Interviewer: Which surface of the target, a KTSC domain-containing protein from the Rhizobium/Agrobacterium group, does this nanobody cover?

The target is: MTEFALQLNGIWKTDLKSRVVRSVYYDEKSHLLAVELRHGKIRLYSEAPKDMVLALANHRAPGLFYELAPEGTFGKPLSRLRPKGASFLRRMKPLRGQRGILVSAAGVSG

The starting binder is: EVQLVESGGGVVQPGGSLRLSCVASRIISRLYYMAWYRQTPGNQRDWLATIYLSGSTNYADSVKGRFTVSRDNAKNTVYLQMNSLRPEDTALYYCRDYTYFYWGQGTLVTVSS

Here is the predicted structure of the unmutated complex.
Amino acid sequence: MTEFALQLNGIWKTDLKSRVVRSVYYDEKSHLLAVELRHGKIRLYSEAPKDMVLALANHRAPGLFYELAPEGTFGKPLSRLRPKGASFLRRMKPLRGQRGILVSAAGVSG
Amino acid sequence: EVQLVESGGGVVQPGGSLRLSCVASRIISRLYYMAWYRQTPGNQRDWLATIYLSGSTNYADSVKGRFTVSRDNAKNTVYLQMNSLRPEDTALYYCRDYTYFYWGQGTLVTVSS
Repeated sequence: MTEFALQLNGIWKTDLKSRVVRSVYYDEKSHLLAVELRHGKIRLYSEAPKDMVLALANHRAPGLFYELAPEGTFGKPLSRLRPKGASFLRRMKPLRGQRGILVSAAGVSG
Repeated sequence: EVQLVESGGGVVQPGGSLRLSCVASRIISRLYYMAWYRQTPGNQRDWLATIYLSGSTNYADSVKGRFTVSRDNAKNTVYLQMNSLRPEDTALYYCRDYTYFYWGQGTLVTVSS
């Protein structure tokens, strides 16, 4: 089983080598996901599957994965105007300036 | 080189069922993330369902409750069980991997009386 590294307030962060996606932030307990794009925009998702987040974080081409994945792959879009969205943004804000922790592709069994 | 092979398509009456298979080559050593799509003439391919390595699934609203995706990792195979088929389900069905984004060649499903 793969464990996400805890960084701050129960949020896991990883930085990606991508022309599209700068960083991914994930709360494993609440299944909340934030995708920080290279130009600074943040897209929020609820009900984000952990297996998908691990796949994105360890993907050979994470920007391509993010752009090509079908609707619903990352969970349900979550508005920053909703309480969960606003709260998650506040919780992740201190991590934006910090180096993300790379998570191995553990749980690879098959 | 062929990386994904769909099969199981055919002709079936409305209300019938079919089970499609997608076998991945050994070059794709694991089916981490796979999806099913379908295409009618003159249209883009429509996403239907996704299955993750864990067995977690996600479905398009148009097929939720009628279609079920499953996997057999030992056979490097993903399945699409299609029930309660309707004429509008007639299409060429494709699988796609999300590691290398390969498409299969498609398998034709025809639903007609």

Designer: A patch of helices and adjoining loops, mixing hydrophobic and charged side chains. All structures here are predicted, and every binding outcome is inferred from them, not measured. Numbering is sequential along each chain, not an antibody scheme. Each mutant is made from the best design so far, the parent.

Interviewer: Would the binder changes Tyr52→Glu in CDR2 and Phe101→Met in CDR3 strengthen its grip?

Designer: No, the predicted grip weakens. Neither parent nor mutant docks reliably, so contacts cannot explain why.

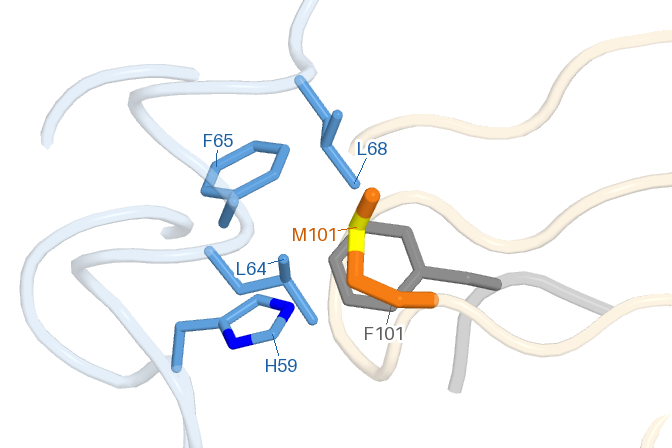
Phe101→Met near target Leu64 and Phe65, with the old side chain gray, the new orange and target residues blue. Each close-up shows one of several predicted models, with close polar atoms joined by dashes; the text goes by what most predictions agree on, which may be fewer bonds.

Interviewer: Which binds more tightly, the parent or a mutant with Arg30→Glu in CDR1 and Tyr98→Thr, Tyr100→Phe and Phe101→Trp in CDR3?

Designer: The parent, by prediction. Again, neither has a trustworthy placement to interpret.

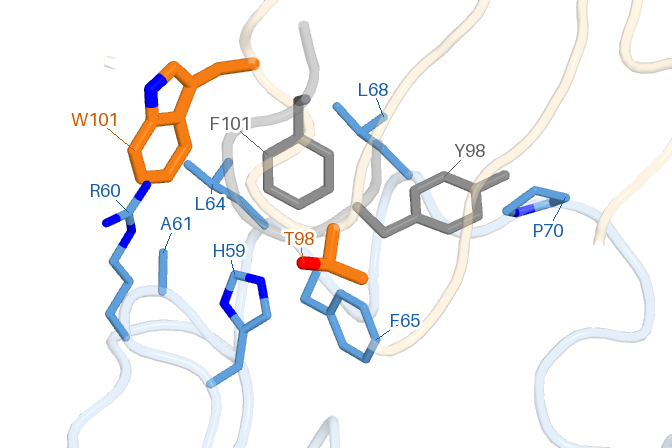
Phe101→Trp and Tyr98→Thr near target His59, Phe65 and Leu68.

Interviewer: What happens with Tyr32→Thr in CDR1 and Ser54→Asn in CDR2?

Designer: Binding is expected to deteriorate. The binder's position remains uncertain, and so does the cause.

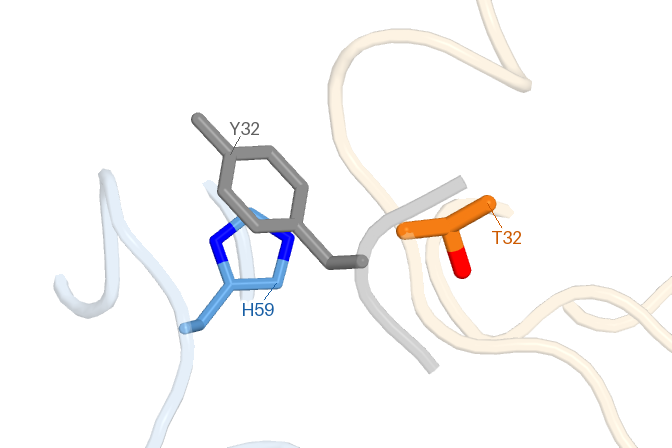
Tyr32→Thr near target His59, with the old binder laid onto the new pose.

Interviewer: Would Tyr32→Arg and Ser54→Thr strengthen the grip?

Designer: No, predicted binding stays roughly level, and the parent stays. A pose does emerge: Thr54 touches and hydrogen-bonds to target Asp51, as suits a hydroxyl beside a carboxylate, while Arg32 finds no consistent partner.

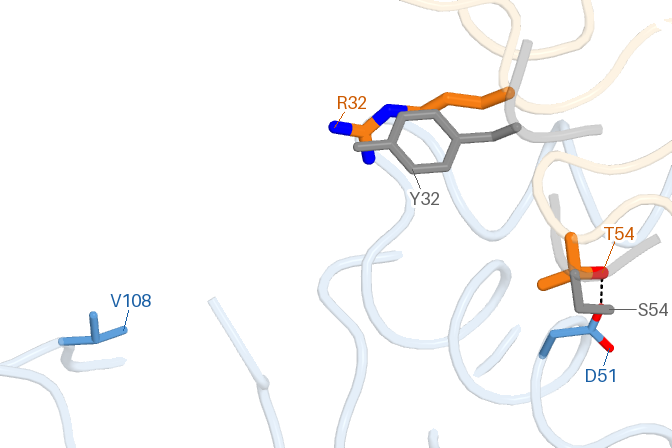
Tyr32→Arg and Ser54→Thr with target Asp51 and Val108.

Interviewer: Compare the parent with Tyr33→Val in CDR1 plus Asn58→Arg in CDR2. Which binds more tightly?

Designer: The mutant, by a large predicted margin, and it becomes the parent. Uncertain docking gives way to a defined interface. Val33 rests against target Phe65, a hydrophobic match, while the long Arg58 reaches target Gly72 and hydrogen-bonds to its backbone. Either change, or both, could be responsible.

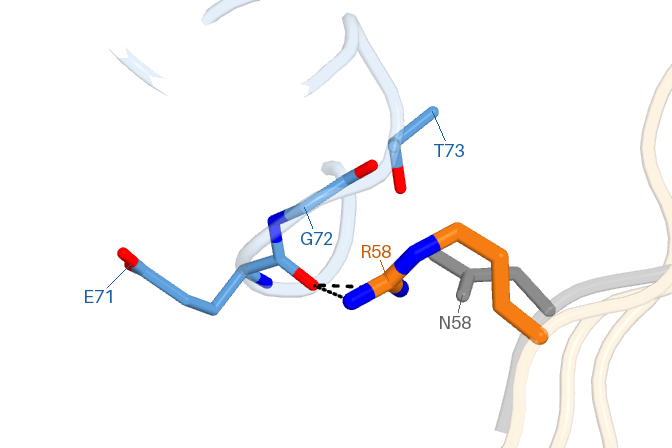
Asn58→Arg beside target Glu71, Gly72 and Thr73.

Interviewer: What happens when CDR3 carries Tyr98→Leu and Thr99→Asp?

Designer: Predicted binding stays level, so the parent stands. Leu98 keeps the backbone hydrogen bond to target His59 and contact with Phe65, but loses Leu68, Ala69 and Pro70. Asp99 makes backbone hydrogen bonds to target His59 and Arg60, which threonine only grazes. Contacts also shift elsewhere, and gains may offset losses.

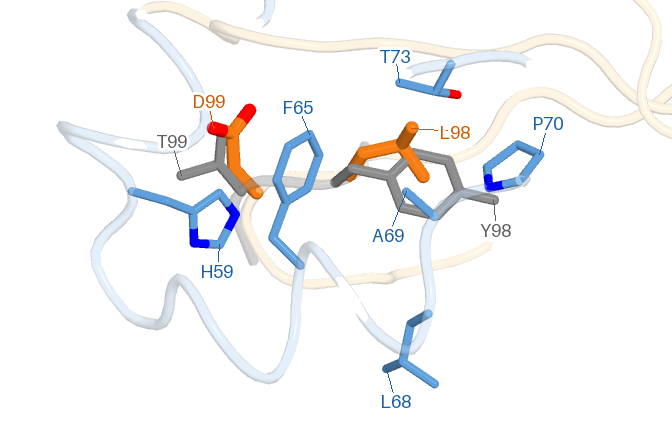
Tyr98→Leu and Thr99→Asp near target His59, Phe65 and Pro70.

Interviewer: Would Leu53→Val in CDR2 and Tyr100→Ala tighten the hold?

Designer: No, the modelled hold is far weaker, with no reliable pose. In the parent, Leu53 makes a backbone hydrogen bond to target Asp51, and Tyr100 lies against target Arg60. Removing that ring may be costly, though valine could also disturb CDR2.

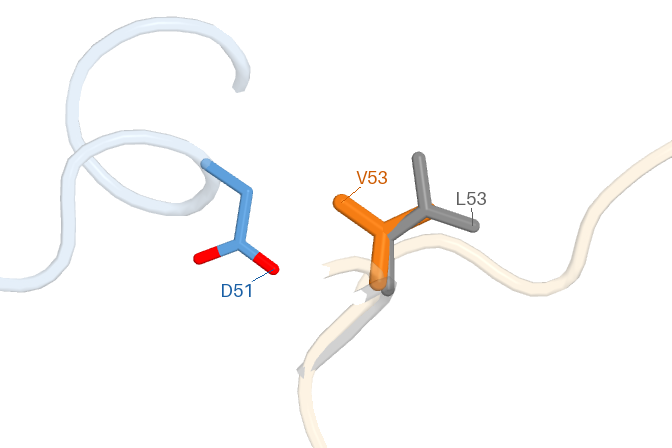
Leu53→Val beside target Asp51, with the mutant laid onto the parent's pose.

Interviewer: Which binds better, the parent or a mutant with Thr50→Asn, Tyr52→Arg and Leu53→Tyr in CDR2, plus Phe101→Pro?

Designer: The parent is predicted to, by far. Its Tyr52 contacts target Pro49, Met52 and Thr73, and its Phe101 nestles among target His59, Leu64, Phe65 and Leu68. The mutant has no dependable placement, perhaps because arginine and proline replace those rings poorly on largely nonpolar surfaces.

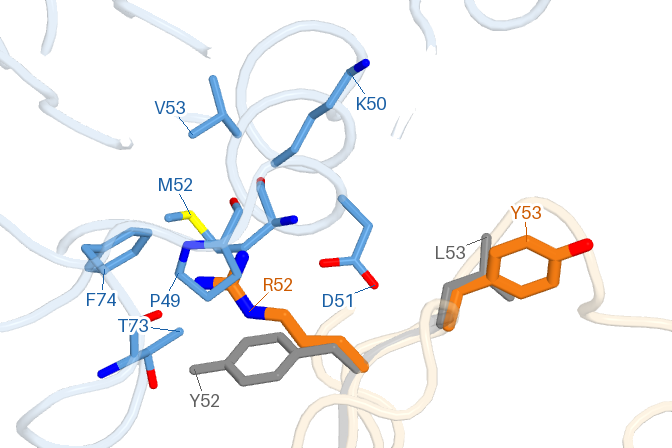
Tyr52→Arg and Leu53→Tyr, laid onto the parent's pose, near target Pro49, Asp51 and Met52.

Interviewer: What happens with Tyr32→Phe, Arg58→Tyr, Tyr98→Lys and Phe101→Glu?

Designer: Computed binding deteriorates sharply, and docking becomes uncertain. The parent's Tyr32 touches target Ala55, its Arg58 bonds to target Gly72, and its Tyr98 and Phe101 both cover target Phe65 and Leu68. Putting charges against that hydrophobic pair is one plausible cause.

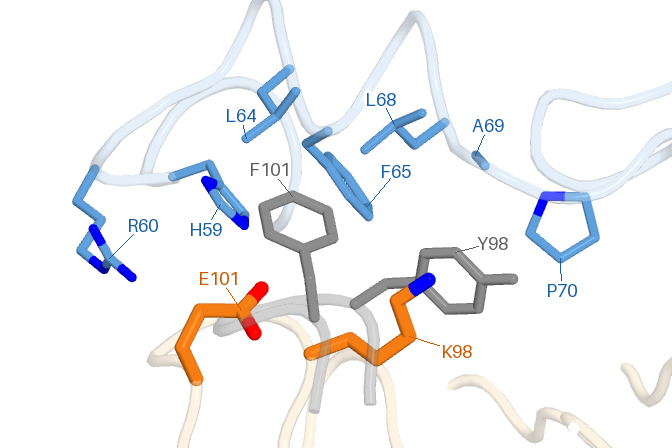
Tyr98→Lys and Phe101→Glu near target Leu64, Phe65 and Leu68.

Interviewer: Would Tyr32→Met, Ser54→Tyr, Tyr98→Leu and Thr99→Asp strengthen the grip?

Designer: Yes, predicted binding strengthens, and all four carry forward. Met32 meets target Asn58 and His59 instead of Ala55. Tyr54 trades serine's side-chain hydrogen bond to target Asp51 for packing, keeping the backbone bond. Leu98 retains target His59 and Phe65, and Asp99 adds a backbone bond to target Arg60. Those two CDR3 changes are neutral as a pair, so the gain probably involves Met32 or Tyr54.

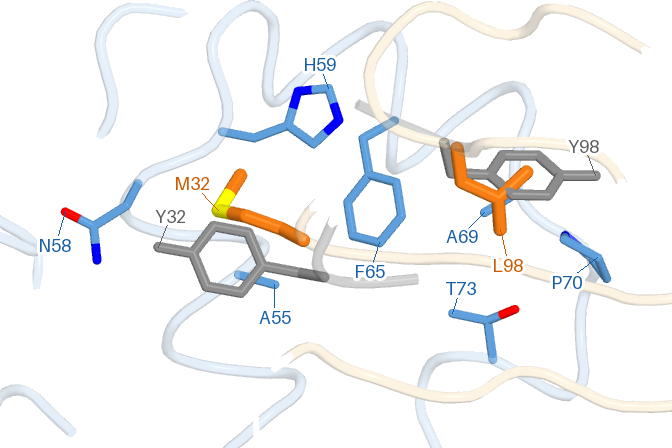
Tyr98→Leu and Tyr32→Met near target Asn58, His59 and Phe65.

Interviewer: Compare Thr50→Arg plus Asp99→Asn with this parent. Which holds more tightly?

Designer: The parent, by a wide computed margin. Its Thr50 hydrogen-bonds to target Thr73 and its Asp99 to target Arg60, whereas the mutant cannot be placed reliably. Arginine may be too bulky at 50, or losing a negative charge near target Arg60 may hurt.

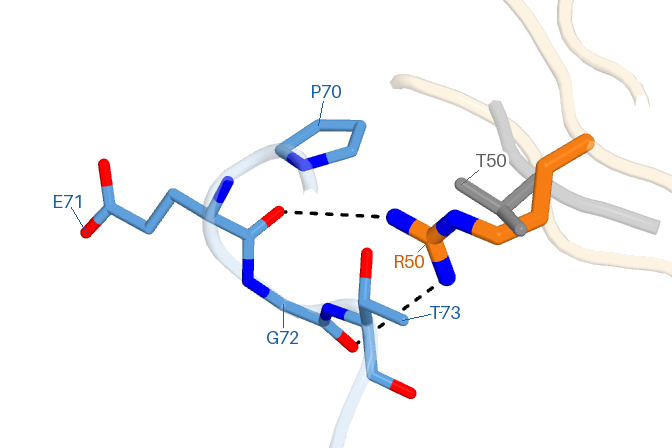
Thr50→Arg beside target Pro70, Gly72 and Thr73.

Interviewer: What happens with Tyr54→Trp and Phe101→Trp?

Designer: Binding is expected to stay level, so neither is kept. Trp54 loses the backbone bond to target Asp51 but still touches it, adding Leu54 and Ala55 of the target. Trp101 keeps target Phe65 and Leu68, exchanging Leu64 for Ala69. Both sites seem to tolerate a larger ring.

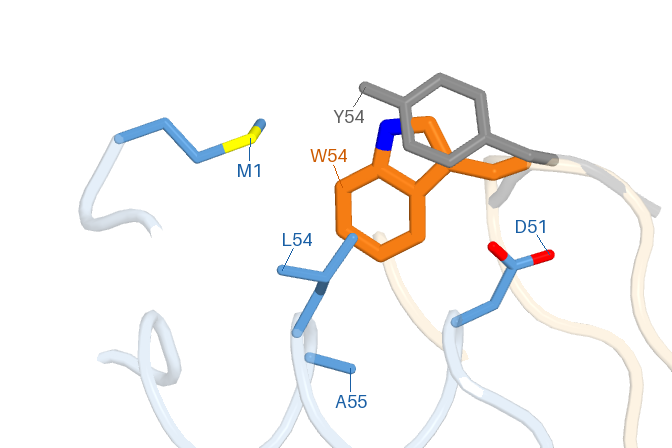
Tyr54→Trp near target Asp51, Leu54 and Ala55.

Interviewer: Would Tyr52→Arg and Ser56→Tyr in CDR2, with Arg96→Leu and Asp99→Asn in CDR3, improve the grip?

Designer: No, the predicted grip is much weaker, without a convincing pose. The parent's Tyr52 and Ser56 both lie against target Asp51, its Asp99 bonds to target Arg60, and its Arg96 only brushes target Leu68. Crowding around Asp51 is possible, but no change is isolated.

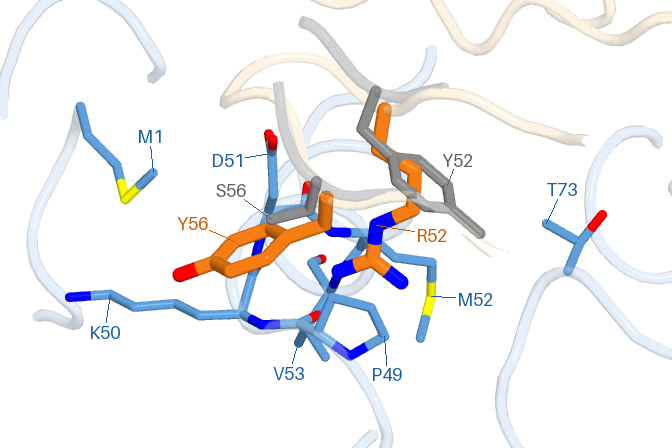
Tyr52→Arg and Ser56→Tyr, laid onto the parent's pose, near target Pro49, Asp51 and Thr73.

Interviewer: Which binds more tightly, the parent or the CDR2 mutant with Tyr52→Met and Thr57→Val?

Designer: The mutant is predicted to, and becomes the parent. Binder Met52 gives up tyrosine's packing and hydrogen bond with target Thr73, keeps target Asp51 and Met52, and adds Pro49. Binder Thr50 and Arg58 now press against Thr73, so flexible methionine may permit a closer fit. Neither residue at 57 makes a lasting contact, though valine could help indirectly.

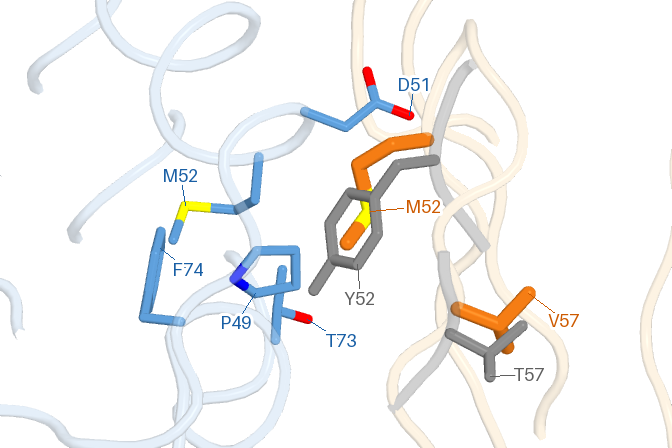
Tyr52→Met and Thr57→Val with target Pro49, Asp51, Met52 and Thr73.

Interviewer: What happens with Tyr54→Asn and Phe101→Leu?

Designer: Modelled binding deteriorates greatly, and the pose becomes unreliable. In this parent, Tyr54 spans target Asp51, Gly107 and Val108 and hydrogen-bonds to the target backbone from Ala106 to Val108. Phe101 covers target Leu64, Phe65 and Leu68. Smaller side chains may leave either site underfilled.

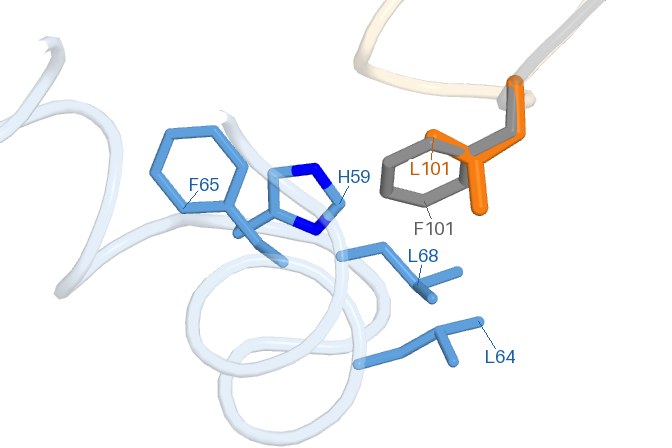
Phe101→Leu, laid onto the parent's pose, near target Leu64, Phe65 and Leu68.

Interviewer: Would Tyr54→Phe and its neighbour Gly55→Gln strengthen the grip?

Designer: No, predicted binding stays about where it is, and the parent remains. Both positions keep their backbone bonds to target Asp51. Phe54 still touches target Asp51 and Val108 but loses the bonds to Ala106 through Val108, suggesting that the ring matters more than its hydroxyl.

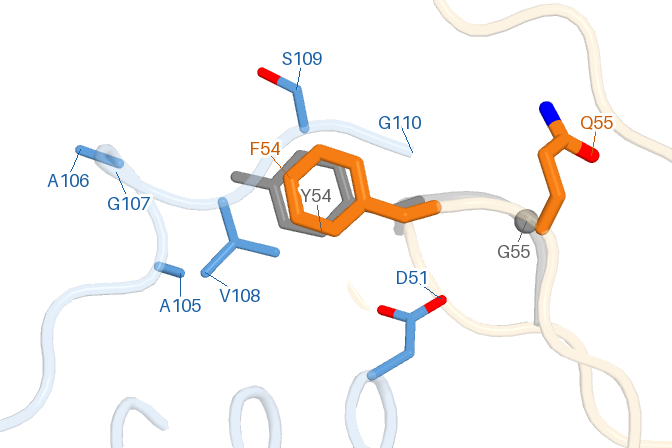
Tyr54→Phe and Gly55→Gln near target Asp51, Gly107 and Val108.

Interviewer: Compare the parent with Val33→Tyr, Met52→Lys, Leu53→His and Arg58→Gln together. Which binds better?

Designer: The predictions strongly favor the parent; the mutant has no settled pose. The changes replace hydrophobic side chains touching target Phe65, Met52 and Val108. Glutamine also cannot reproduce the salt bridge that Arg58 now makes with target Glu47. Any of these could contribute.

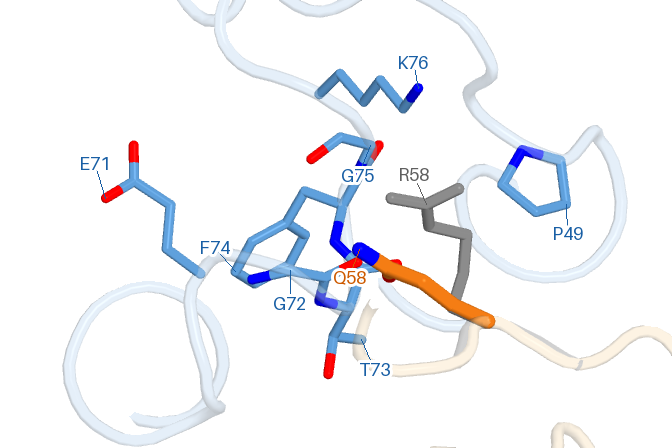
Arg58→Gln, laid onto the parent's pose, near target Pro49, Gly72 and Thr73.

Interviewer: What happens with Tyr54→Ser and Arg58→Asn?

Designer: Predicted binding falls steeply, although a pose persists. Ser54 hydrogen-bonds to target Asp51 but lacks the ring's packing. The shorter Asn58 merely skims target Thr73, losing the Glu47 salt bridge and Gly72 hydrogen bond, and binder Thr50 also lets go of Thr73. Lost reach at either position may be the cause.

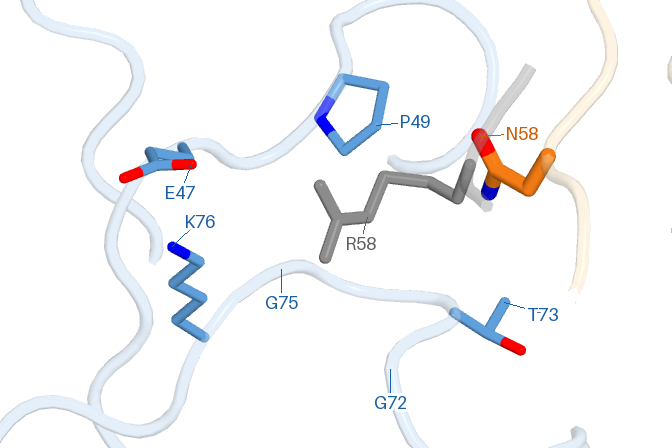
Arg58→Asn near target Glu47, Gly72 and Thr73.

Interviewer: Which design is best overall?

Designer: The one carrying Tyr32→Met, Tyr33→Val, Tyr52→Met, Ser54→Tyr, Thr57→Val, Asn58→Arg, Tyr98→Leu and Thr99→Asp. It has a confidently modelled interface and is predicted to bind far better than the start.

Its sequence is: EVQLVESGGGVVQPGGSLRLSCVASRIISRLMVMAWYRQTPGNQRDWLATIMLYGSVRYADSVKGRFTVSRDNAKNTVYLQMNSLRPEDTALYYCRDLDYFYWGQGTLVTVSS

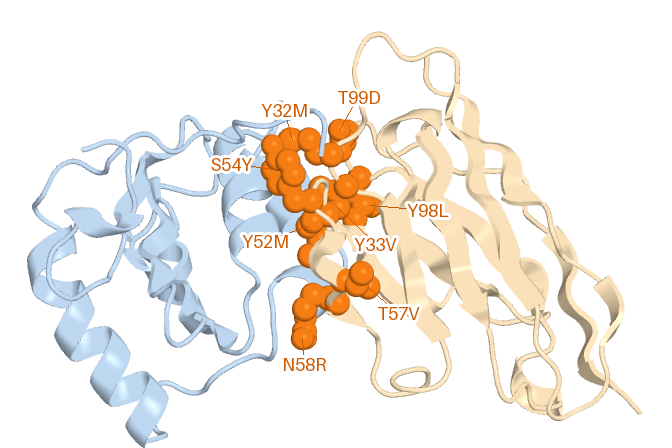
The whole complex, with the target pale blue, the binder pale orange and side chains that differ from the start as orange spheres.

Interviewer: What does this target want from a binder?

Designer: The predictions favor hydrophobic cover for target Phe65 and its neighbours: valine at binder position 33, leucine or tyrosine at 98, and an aromatic ring at 101, with Tyr100 against target Arg60. Around target Asp51, they favor CDR2 backbone hydrogen bonds, methionine at 52 and an aromatic ring at 54. By target Gly72 and Thr73, they favor a small threonine at 50 and a long, positive arginine at 58 that also reaches target Glu47.

They disfavor positive charge at binder positions 50 or 52, charges facing target Phe65, and smaller replacements for Arg58 or the rings at 54, 100 and 101. Every mutant combines changes, so each single-position preference remains an inference.